# Changes to an antibody Fv against a DUF4258 protein

The target was a DUF4258 domain-containing protein from Thermoprotei: MNNFSGEKSFWKIRVSKHAVHRMKERRISLEDIYDTINDPYMYFYDSWNDLYLAVNIRGYAVVYAFHGNIVEIVTVLGKREFEALLSKYGKSRYKHL

The starting Fv, with heavy (HC) and light (LC) chains each numbered sequentially, was: VH: QVQLVQSGAEVKKPGSSVKVSCKASGGSINDYVTSWVRQAPGQGLEWMGWIFASRRATNYAQKFQGRVIITADESSNTAYMELNSLKSEDTAVYYCAKQPVRYFKRFGILILDPLDIWGQGTMVTVSS VL: DIVLTQTPLSLPVSLGDQASISCRSSQSLYHEDVLELFHWYLQKPGQSPKLLIYKISKRYSGVPDRFSGSGSGTDFTLKISRVEAEDLGVYFCSQSIDYDSVTFGAGTKLELK

Predicted complex (target, then binder):
């Protein structure tokens, strides 16, 4: 096992098989994912599923979870798809952070 | 383009230490990760560890943990690898290499590309 | 811990031959289309290793199009469509998932018959 020196560990990123499939469908690159989670336009918590959503200014939502020091990319939602979910379930499910 | 020039060959006795330098030109050592890889005579490549000087972060392969120290000096644009308690099986060519890096500071995510630019290598011979 | 097994360890060829080098990972790597996991290096006699193919199939700058890489899961292949004298040397497969580790295969020596 490799050991880091320094005060703070870096996070690891993992992309689920489902998220890879969704990224291909929507032609969303890894760079798009990294940029979105690093600098989201809006940021939500899905209280039903314990998931986080980072939304970029173009409306894509990157859905992710934390596992120890891992950020797992669970899925990607297109603009219309995310807006529909937000409209349907609103503040009872999605908490603006 | 970055170029990496390493210090010259060394002959060492068992139990001593060696410190190999890797001077960069054509770019700042703060803009990428410097990895160290060794190759014993007639053998394959063995990753030893890396340094991301910009964040003062190091990572060492478990085999070398406790014996290797990787450092960087921004003012001279030079990375260093020091290997302590040398044994005859440490006889090898030691390479430094650049890994392009993307750092995403919100979560501290570090993404490393493969080793794209290599130094010329430094032969270190450990013998009685 | 991931082990990369290269086959063959020695590959004798005549100039102009097609050559194929295999690398198998002991574990399924993360998805290759999204995660930048698998690479090939060439070390010519008396030289440092040089990056040849990265992200499974992308040729590094200056690499001729006679080199191609492919694979997924645990099985990866490097092909040379017509071997030239400048292609002789030792080929290493390599894997890196993120900042955690770098692993190399044992190498395949491409040499003249």
């Amino acid at each position: 096992m490799n050991n880091f020196s320094g005060e703070k560990s870096f996070w690891k990123i993992r992309v689920s098989k489902h998220a890879v499939h969704r990224m291909k469908e929507r032609r969303i690159s890894l760079e798009d994912i990294y940029d979105t989670i690093n600098d989201p336009y809006m940021y939500f918590y899905d209280s039903w599923n314990d998931l986080y959503l980072a939304v970029n200014i173009r409306g894509y939502a990157v859905v992710y979870a934390f596992h120890g020091n891992i950020v797992e990319i669970v899925t990607v939602l297109g603009k219309r798809e995310f807006e529909a979910l937000l409209s349907k379930y609103g503040k009872s499910r999605y908490k603006h952070l | 383009q970055v170029q990496l020039v390493q210090s010259g060959a060394e002959v060492k006795k068992p139990g001593s230490s060696v410190k190999v330098s890797c001077k960069a030109s054509g770019g700042s050592i703060n803009d990428y990760v410097t990895s160290w890889v060794r190759q014993a005579p007639g053998q394959g490549l063995e990753w030893m560890g890396w340094i991301f000087a910009s964040r003062r972060a190091t990572n060492y392969a478990q085999k070398f943990q406790g014996r290797v120290i990787i450092t960087a000096d921004e003012s001279s644009n030079t990375a260093y690898m020091e290997l302590n308690s040398l044994k005859s099986e440490d006889t090898a060519v030691y390479y430094c290499a650049k890994q392009p890096v993307r750092y995403f500071k919100r979560f501290g995510i570090l993404i490393l590309d493969p080793l794209d630019i290599w130094g010329q290598g430094t032969m270190v011979t450990v013998s009685s | 811990d991931i082990v990369l097994t290269q086959t063959p360890l020695s590959l004798p060829v005549s100039l102009g031959d097609q050559a194929s080098i295999s690398c198998r990972s002991s574990q399924s790597l993360y998805h290759e289309d999204v995660l930048e996991l698998f690479h090939w290096y060439l070390q010519k006699p008396g030289q440092s290793p040089k990056l040849l193919i990265y992200k499974i199939s992308k040729r590094y700058s200056g690499v001729p199009d006679r080199f191609s890489g492919s694979g997924s899961g645990t099985d990866f292949t490097l092909k040379i469509s017509r071997v030239e004298a400048e292609d002789l040397g030792v080929y290493f497969c390599s894997q890196s998932i993120d900042y955690d580790s770098v692993t190399f295969g044992a190498g395949t020596k491409l040499e003249l018959k």

All structures, and the effects judged by comparing them, were computed rather than measured.

1. The first mutant changed HC asparagine 59 to tyrosine and LC tyrosine 99 to aspartate. Neither old residue had assignable contacts, because the starting design had no reliable pose. The predicted effect was negative. The mutant could not be placed reliably either, leaving no structural explanation.

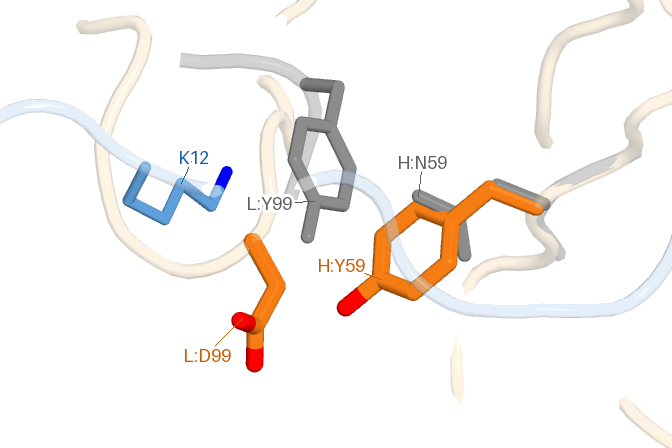
LC tyrosine 99 to aspartate and HC asparagine 59 to tyrosine are shown with target Lys12, the old binder overlaid on the new pose (old side chains gray, new orange, target blue). Throughout, dashed lines are the polar contacts of just the one model drawn; the text follows the consensus of the predictions, so the two can differ.

2. HC arginine 102 to phenylalanine and arginine 106 to leucine came with LC glutamate 36 to arginine, all at positions without known partners. Against the starting design, the predicted effect was negative. CDR-H3 had traded two charges for hydrophobic groups, but its placement stayed uncertain.

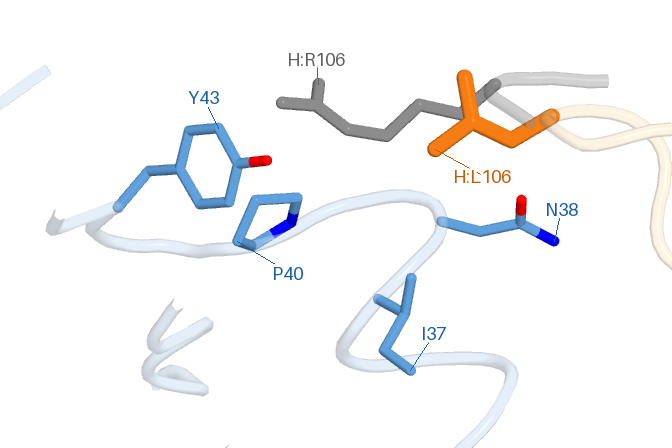
HC arginine 106 to leucine is shown with target Ile37, Asn38, Pro40 and Tyr43.

3. This mutant changed HC tyrosine 103 to glutamine and arginine 106 to histidine, again with no established contacts. It had a negative predicted effect, with no dependable pose to explain why.

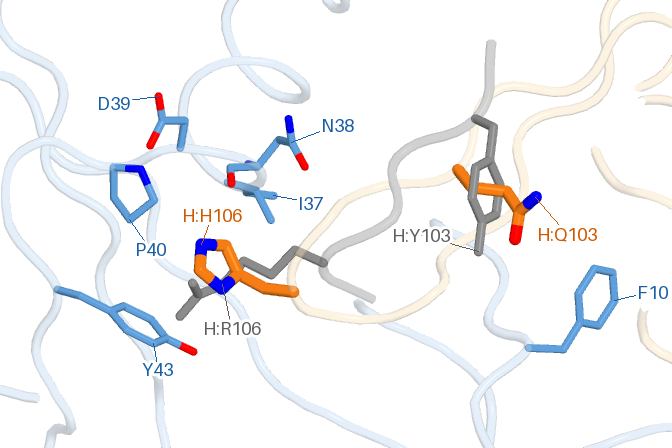
HC arginine 106 to histidine and tyrosine 103 to glutamine appear with target Phe10, Ile37 to Pro40, and Tyr43.

4. HC isoleucine 111 to alanine was paired with LC aspartate 98 to tyrosine, their original partners unknown. The predicted effect was roughly neutral. The pose remained unresolved, and the starting design stayed the current lead.

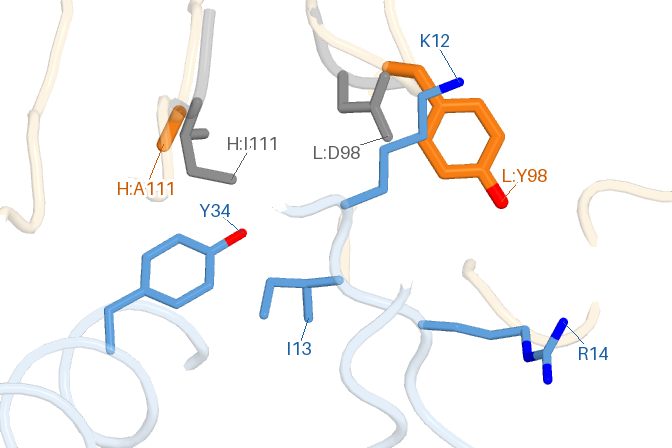
LC aspartate 98 to tyrosine and HC isoleucine 111 to alanine appear with target Lys12, Ile13, Arg14 and Tyr34.

5. HC glycine 108 to asparagine joined LC aspartate 33 to glycine and aspartate 98 to tyrosine, none with known contacts. The predicted effect was strongly positive, and all three changes entered the current lead. In a now credible pose, HC Asn108 lay against target Phe10, hydrogen-bonded to the backbone of target Ser9 and paired backbone to backbone with target Trp11. LC Tyr98 rested on target Lys12, while LC Gly33 had no consistent partner. The hydrogen bonds may have anchored CDR-H3, although no change was tested alone.

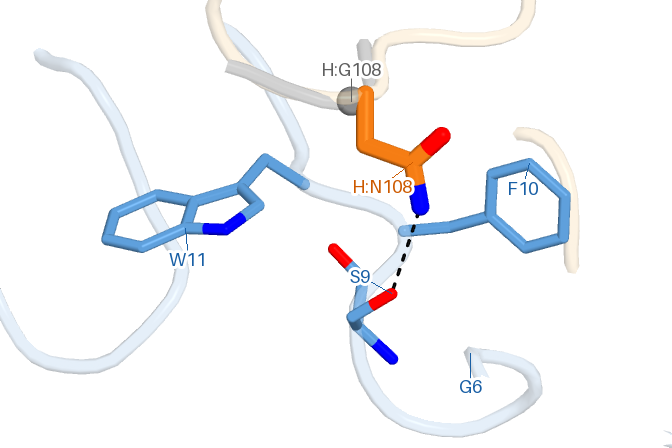
HC glycine 108 to asparagine is shown with target Gly6, Ser9, Phe10 and Trp11.

6. The changes were HC threonine 58 to aspartate and LC tyrosine 99 to threonine. The old threonine had grazed target Asn3, while the tyrosine had lain against target Phe10 and Lys12 and hydrogen-bonded to the Phe10 backbone. The predicted effect came out negative. HC Asp58 only brushed target Asn2 to Phe4, and LC Thr99 scarcely reached target Phe10, probably being too short to replace the ring.

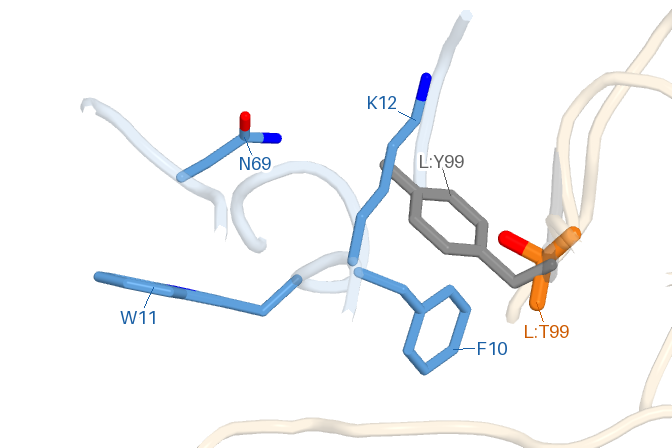
LC tyrosine 99 to threonine appears with target Phe10, Trp11, Lys12 and Asn69.

7. HC arginine 106 to lysine and leucine 110 to phenylalanine accompanied LC tyrosine 98 to leucine. The arginine had contacted target Asn38, Pro40 and Tyr43, hydrogen-bonding to Tyr43 and, through its own backbone, to Asn38. The old leucine had touched target Phe10, and the tyrosine target Lys12. A large negative effect was predicted. The pose became unreliable, so the cause was unclear, but conserving the charge at HC 106 did not rescue this combination.

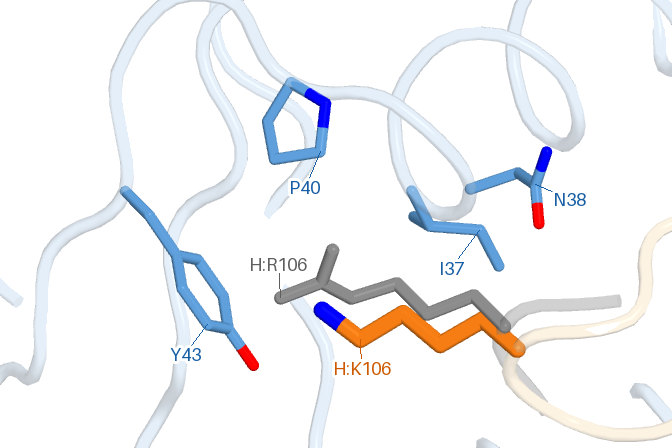
HC arginine 106 to lysine is shown with target Ile37, Asn38, Pro40 and Tyr43.

8. This mutant combined HC phenylalanine 104 to tyrosine and arginine 106 to glutamate with LC aspartate 100 to phenylalanine. HC Phe104 had rested on target Tyr34 and Asn38, the arginine had met target Asn38, Pro40 and Tyr43, and the aspartate had formed a salt bridge with target Lys12. The predicted effect was strongly negative. No trustworthy pose remained, possibly because of the charge reversal or the removed bridge.

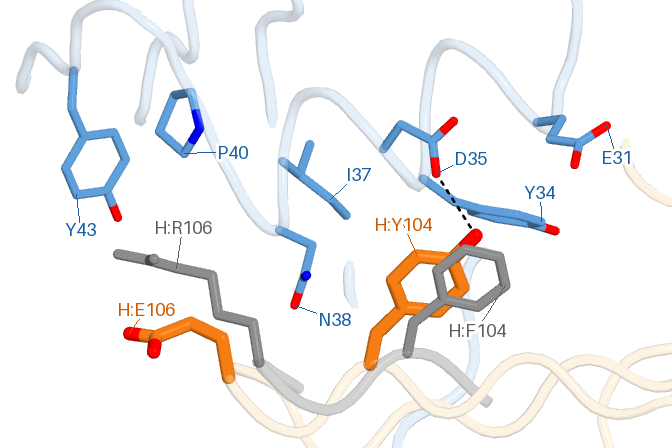
HC phenylalanine 104 to tyrosine and arginine 106 to glutamate appear with target residues including Tyr34, Asn38 and Tyr43.

9. HC arginine 106 to tyrosine came with LC histidine 31 to phenylalanine and aspartate 100 to glutamate. The arginine had sat at target Asn38, Pro40 and Tyr43, the histidine at target Lys17 and Val20, and the aspartate at target Lys12. The predicted effect was negative and large. Without a dependable pose, the loss could not be traced to particular contacts.

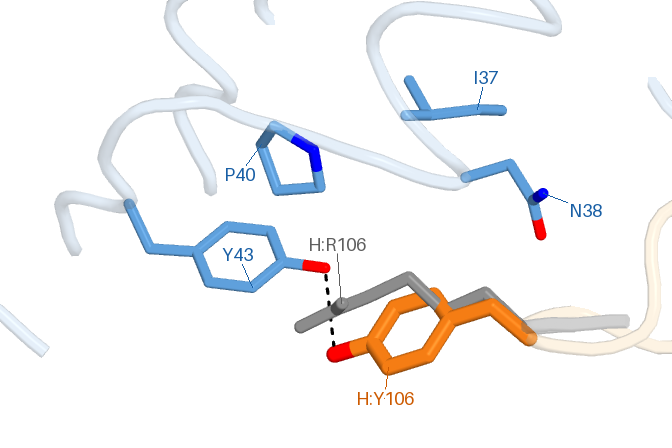
HC arginine 106 to tyrosine is shown with target Ile37, Asn38, Pro40 and Tyr43.

10. In CDR-H2, HC arginine 55 to glutamate was paired with threonine 58 to alanine. The arginine had lacked a steady partner, and the threonine had grazed target Asn3. A large positive effect was predicted, and both changes joined the current lead. HC Glu55 formed a salt bridge with target Lys8, while HC Ala58 skimmed the same loop. The pose shifted: HC Ala57 met target Lys8, HC Phe104 reached target Asp35, and HC Arg106 exchanged packing against target Tyr43 for a salt bridge with target Asp39. HC Lys105 lost its backbone hydrogen bond to target Asn38. Offering the target lysine an opposite charge plausibly helped, though the smaller alanine may also have contributed.

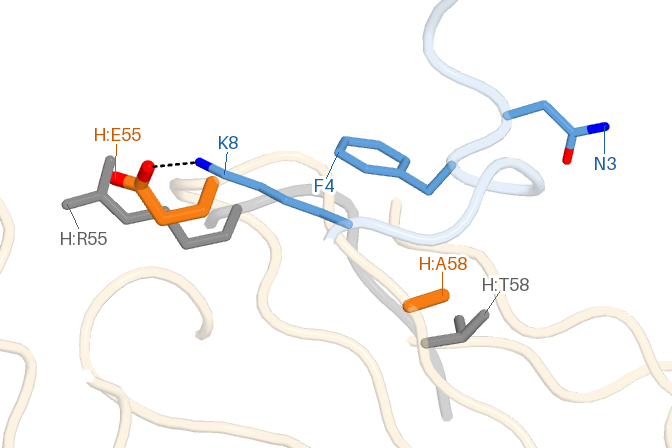
HC threonine 58 to alanine and arginine 55 to glutamate appear with target Asn3, Phe4 and Lys8.

11. The LC changes were histidine 31 to tyrosine, tyrosine 98 to phenylalanine and tyrosine 99 to lysine. The first two had touched target Lys17 and Lys12 respectively, while LC Tyr99 had covered target Ser9, Phe10 and Lys12 and hydrogen-bonded to the Phe10 backbone. The predicted effect was sharply negative. The pose became uncertain, perhaps because a positive charge replaced a ring beside target Lys12.

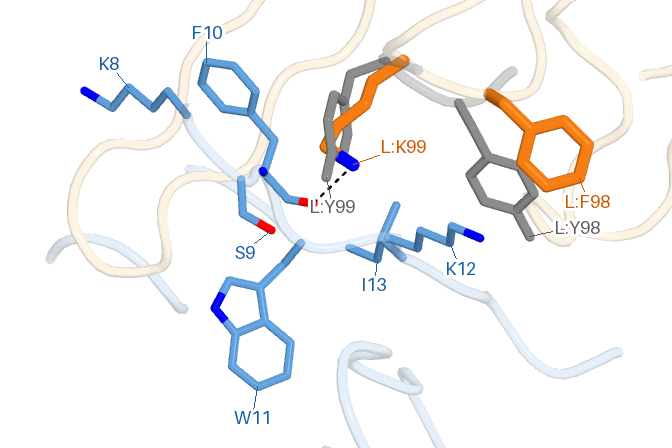
LC tyrosine 99 to lysine and tyrosine 98 to phenylalanine appear with target Lys8 to Ile13.

12. HC arginine 56 to tryptophan joined LC glycine 33 to serine and aspartate 100 to methionine. The arginine had leaned on target Phe4, the glycine had brushed target Arg14, Val15 and Leu30, and the aspartate had paired with target Lys12. This had a strongly negative predicted effect. No reliable pose emerged, and methionine's inability to form a salt bridge was one possible cause.

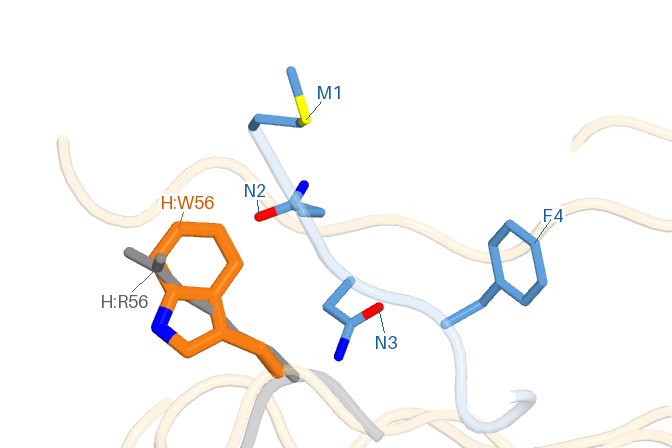
HC arginine 56 to tryptophan is shown with target Met1 to Phe4.

13. HC phenylalanine 107 to arginine came with LC histidine 31 to glutamate and glycine 33 to arginine. The phenylalanine had nestled among target Trp11, Ile37, Asn38, Tyr64, Phe66 and Val71, its backbone hydrogen-bonding to Trp11 and Asn38. The histidine had touched target Lys17, and the glycine had skimmed target Arg14, Val15 and Leu30. The predicted effect was about neutral, so the current lead stood. HC Arg107 contacted target Trp11, Asn38 and Tyr43, kept the Asn38 bond and added one to the target Ile37 backbone. Both new LC residues made only glancing contacts. Arginine's long chain and added hydrogen bond may have offset the lost aromatic packing.

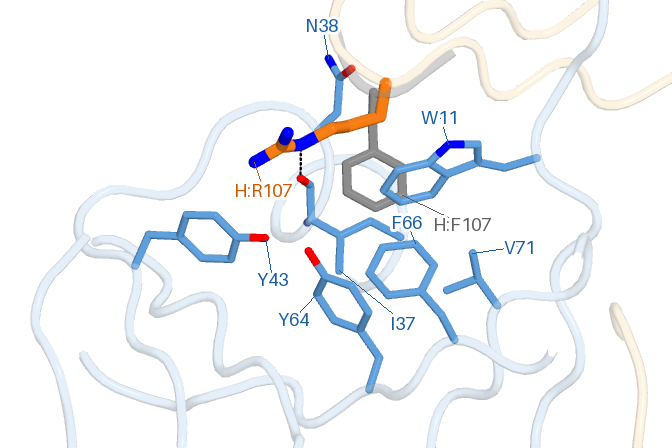
HC phenylalanine 107 to arginine appears with target Trp11, Ile37, Asn38, Tyr43, Tyr64, Phe66 and Val71.

14. The HC changes were asparagine 59 to glycine, isoleucine 109 to aspartate and isoleucine 111 to valine. The asparagine had grazed target Glu7 and Lys8, HC Ile109 had pressed against target Ile13 and Ile37, and HC Ile111 against target Tyr34. The predicted effect was heavily negative. The pose was no longer dependable, plausibly because aspartate brought a charge to a hydrophobic patch.

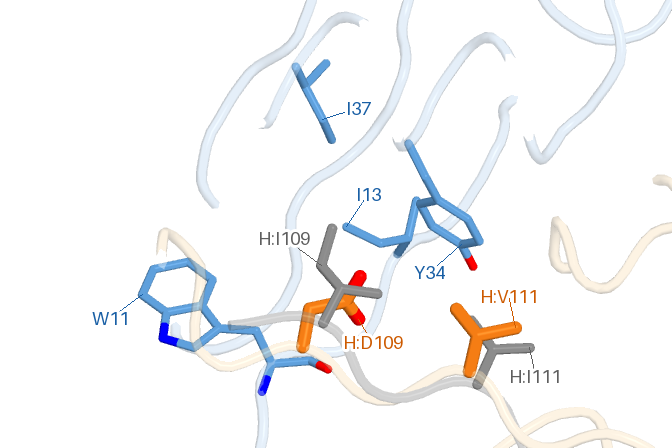
HC isoleucine 109 to aspartate and isoleucine 111 to valine appear with target Trp11, Ile13, Tyr34 and Ile37.

15. HC alanine 57 to serine accompanied LC glycine 33 to arginine and tyrosine 98 to leucine. The alanine had contacted target Lys8 and the tyrosine target Lys12, while the glycine had made only faint contacts. A large negative effect was predicted, with no reliable pose. Since LC Arg33 had been tolerated in mutant 13, the other two changes seemed likelier causes.

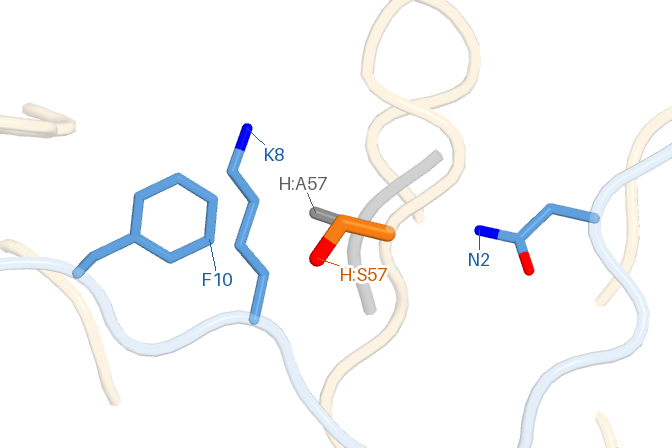
HC alanine 57 to serine is shown with target Asn2, Lys8 and Phe10.

16. HC tyrosine 103 to leucine was paired with LC glutamate 32 to asparagine. The tyrosine had rested on target Phe10, and the glutamate had brushed target Arg14. The predicted effect was strongly negative. HC Leu103 still met target Phe10, now joined by HC Trp50, and LC Asn32 grazed target Val20 and Lys24. However, CDR-H3 lost its contact with target Asp35, its bridge to target Asp39 and the bond from HC Phe107 to target Asn38, although HC Lys105 regained one there. The loop may have settled less favorably as a whole.

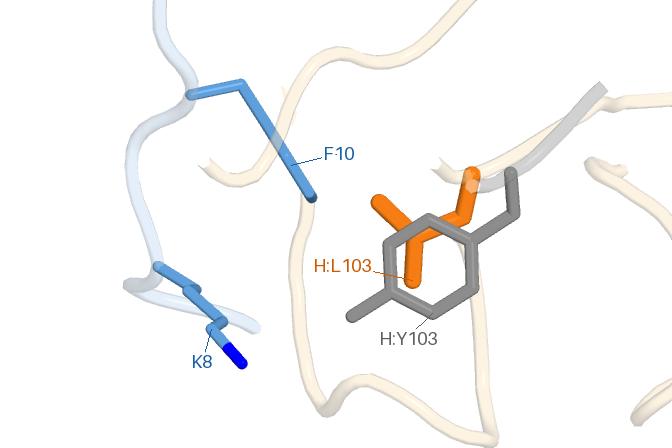
HC tyrosine 103 to leucine appears with target Lys8 and Phe10.

17. This mutant changed HC phenylalanine 107 to tryptophan and leucine 110 to valine. The phenylalanine had occupied the hydrophobic cluster around target Trp11, and the leucine had touched target Phe10. The predicted effect was large and negative. HC Val110 kept its partner. HC Trp107 contacted target Trp11, Asn38 and Phe66 and hydrogen-bonded to the Ile37 backbone, but lacked both earlier backbone bonds. The bridge to target Asp39 and the LC Leu35 contact with target Leu30 also disappeared. A bulky, rigid ring may have displaced the loop where flexible arginine had fitted.

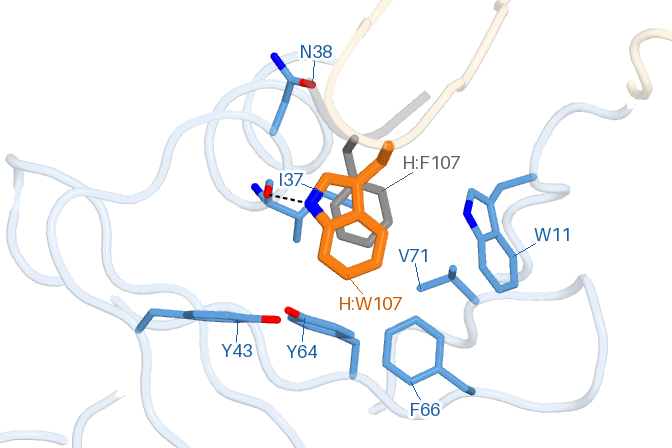
HC phenylalanine 107 to tryptophan appears with target Trp11, Ile37, Asn38, Tyr43, Tyr64, Phe66 and Val71.

18. The HC changes were phenylalanine 104 to methionine, lysine 105 to arginine and arginine 106 to leucine. The phenylalanine had covered target Tyr34, Asp35 and Asn38, the lysine had grazed that asparagine, and HC Arg106 had bonded to target Asn38 and Asp39. A strongly negative effect was predicted. HC Met104 missed target Asp35, HC Arg105 and Leu106 made only light contacts, and HC Phe107 lost its packing on target Trp11 and its hold on target Asn38. Removing the salt bridge may have loosened this whole stretch.

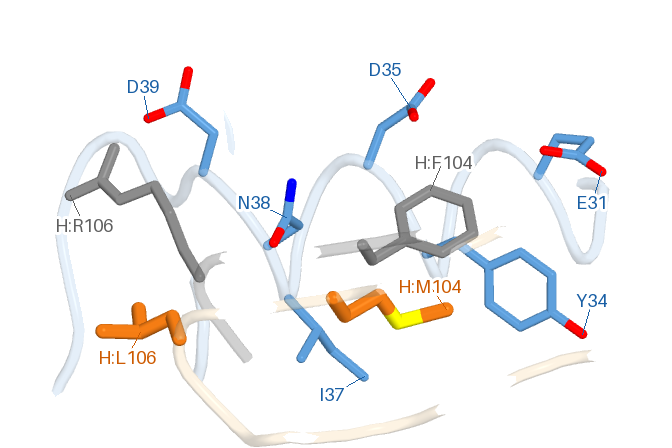
HC phenylalanine 104 to methionine and arginine 106 to leucine appear with target residues including Tyr34, Asp35, Asn38 and Asp39.

The best design overall was mutant 10, carrying HC Glu55, Ala58 and Asn108 with LC Gly33 and Tyr98: VH: QVQLVQSGAEVKKPGSSVKVSCKASGGSINDYVTSWVRQAPGQGLEWMGWIFASERAANYAQKFQGRVIITADESSNTAYMELNSLKSEDTAVYYCAKQPVRYFKRFNILILDPLDIWGQGTMVTVSS VL: DIVLTQTPLSLPVSLGDQASISCRSSQSLYHEGVLELFHWYLQKPGQSPKLLIYKISKRYSGVPDRFSGSGSGTDFTLKISRVEAEDLGVYFCSQSIYYDSVTFGAGTKLELK

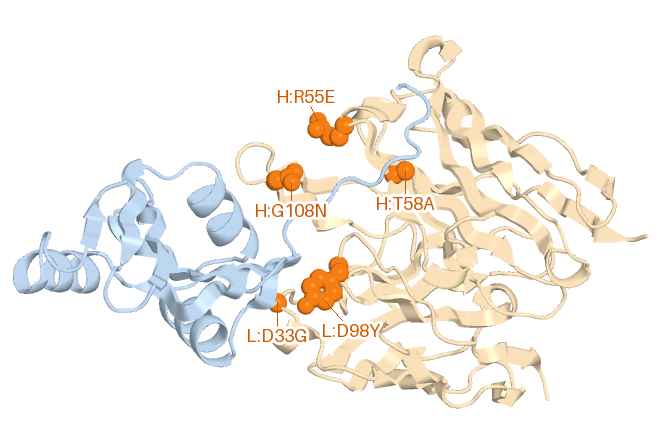
The whole complex is shown with the target pale blue, the binder pale orange and side chains differing from the start as orange spheres.

The predictions favored a CDR-H3 spanning the target's Ser9 to Trp11 loop and its helix around Tyr34. That meant a hydrogen-bonding asparagine at HC 108, aromatic rings at HC 103 and 104, and aliphatic side chains at HC 109 to 111. HC Phe107 suited the hydrophobic cluster, although arginine was tolerated there in one combination. Around this core, LC Tyr98 and Tyr99 lay against target Lys12, and charges were matched: HC Glu55 with target Lys8, HC Arg102 with target Glu31, HC Arg106 with target Asp39, and LC Asp100 with target Lys12.

Because changes always came in groups, preferences at single positions remained inferences. With that limit, the predictions disfavored replacing HC Arg106, LC Tyr98, LC Tyr99 or LC Asp100, putting aspartate at HC 109, or enlarging HC 107 to tryptophan.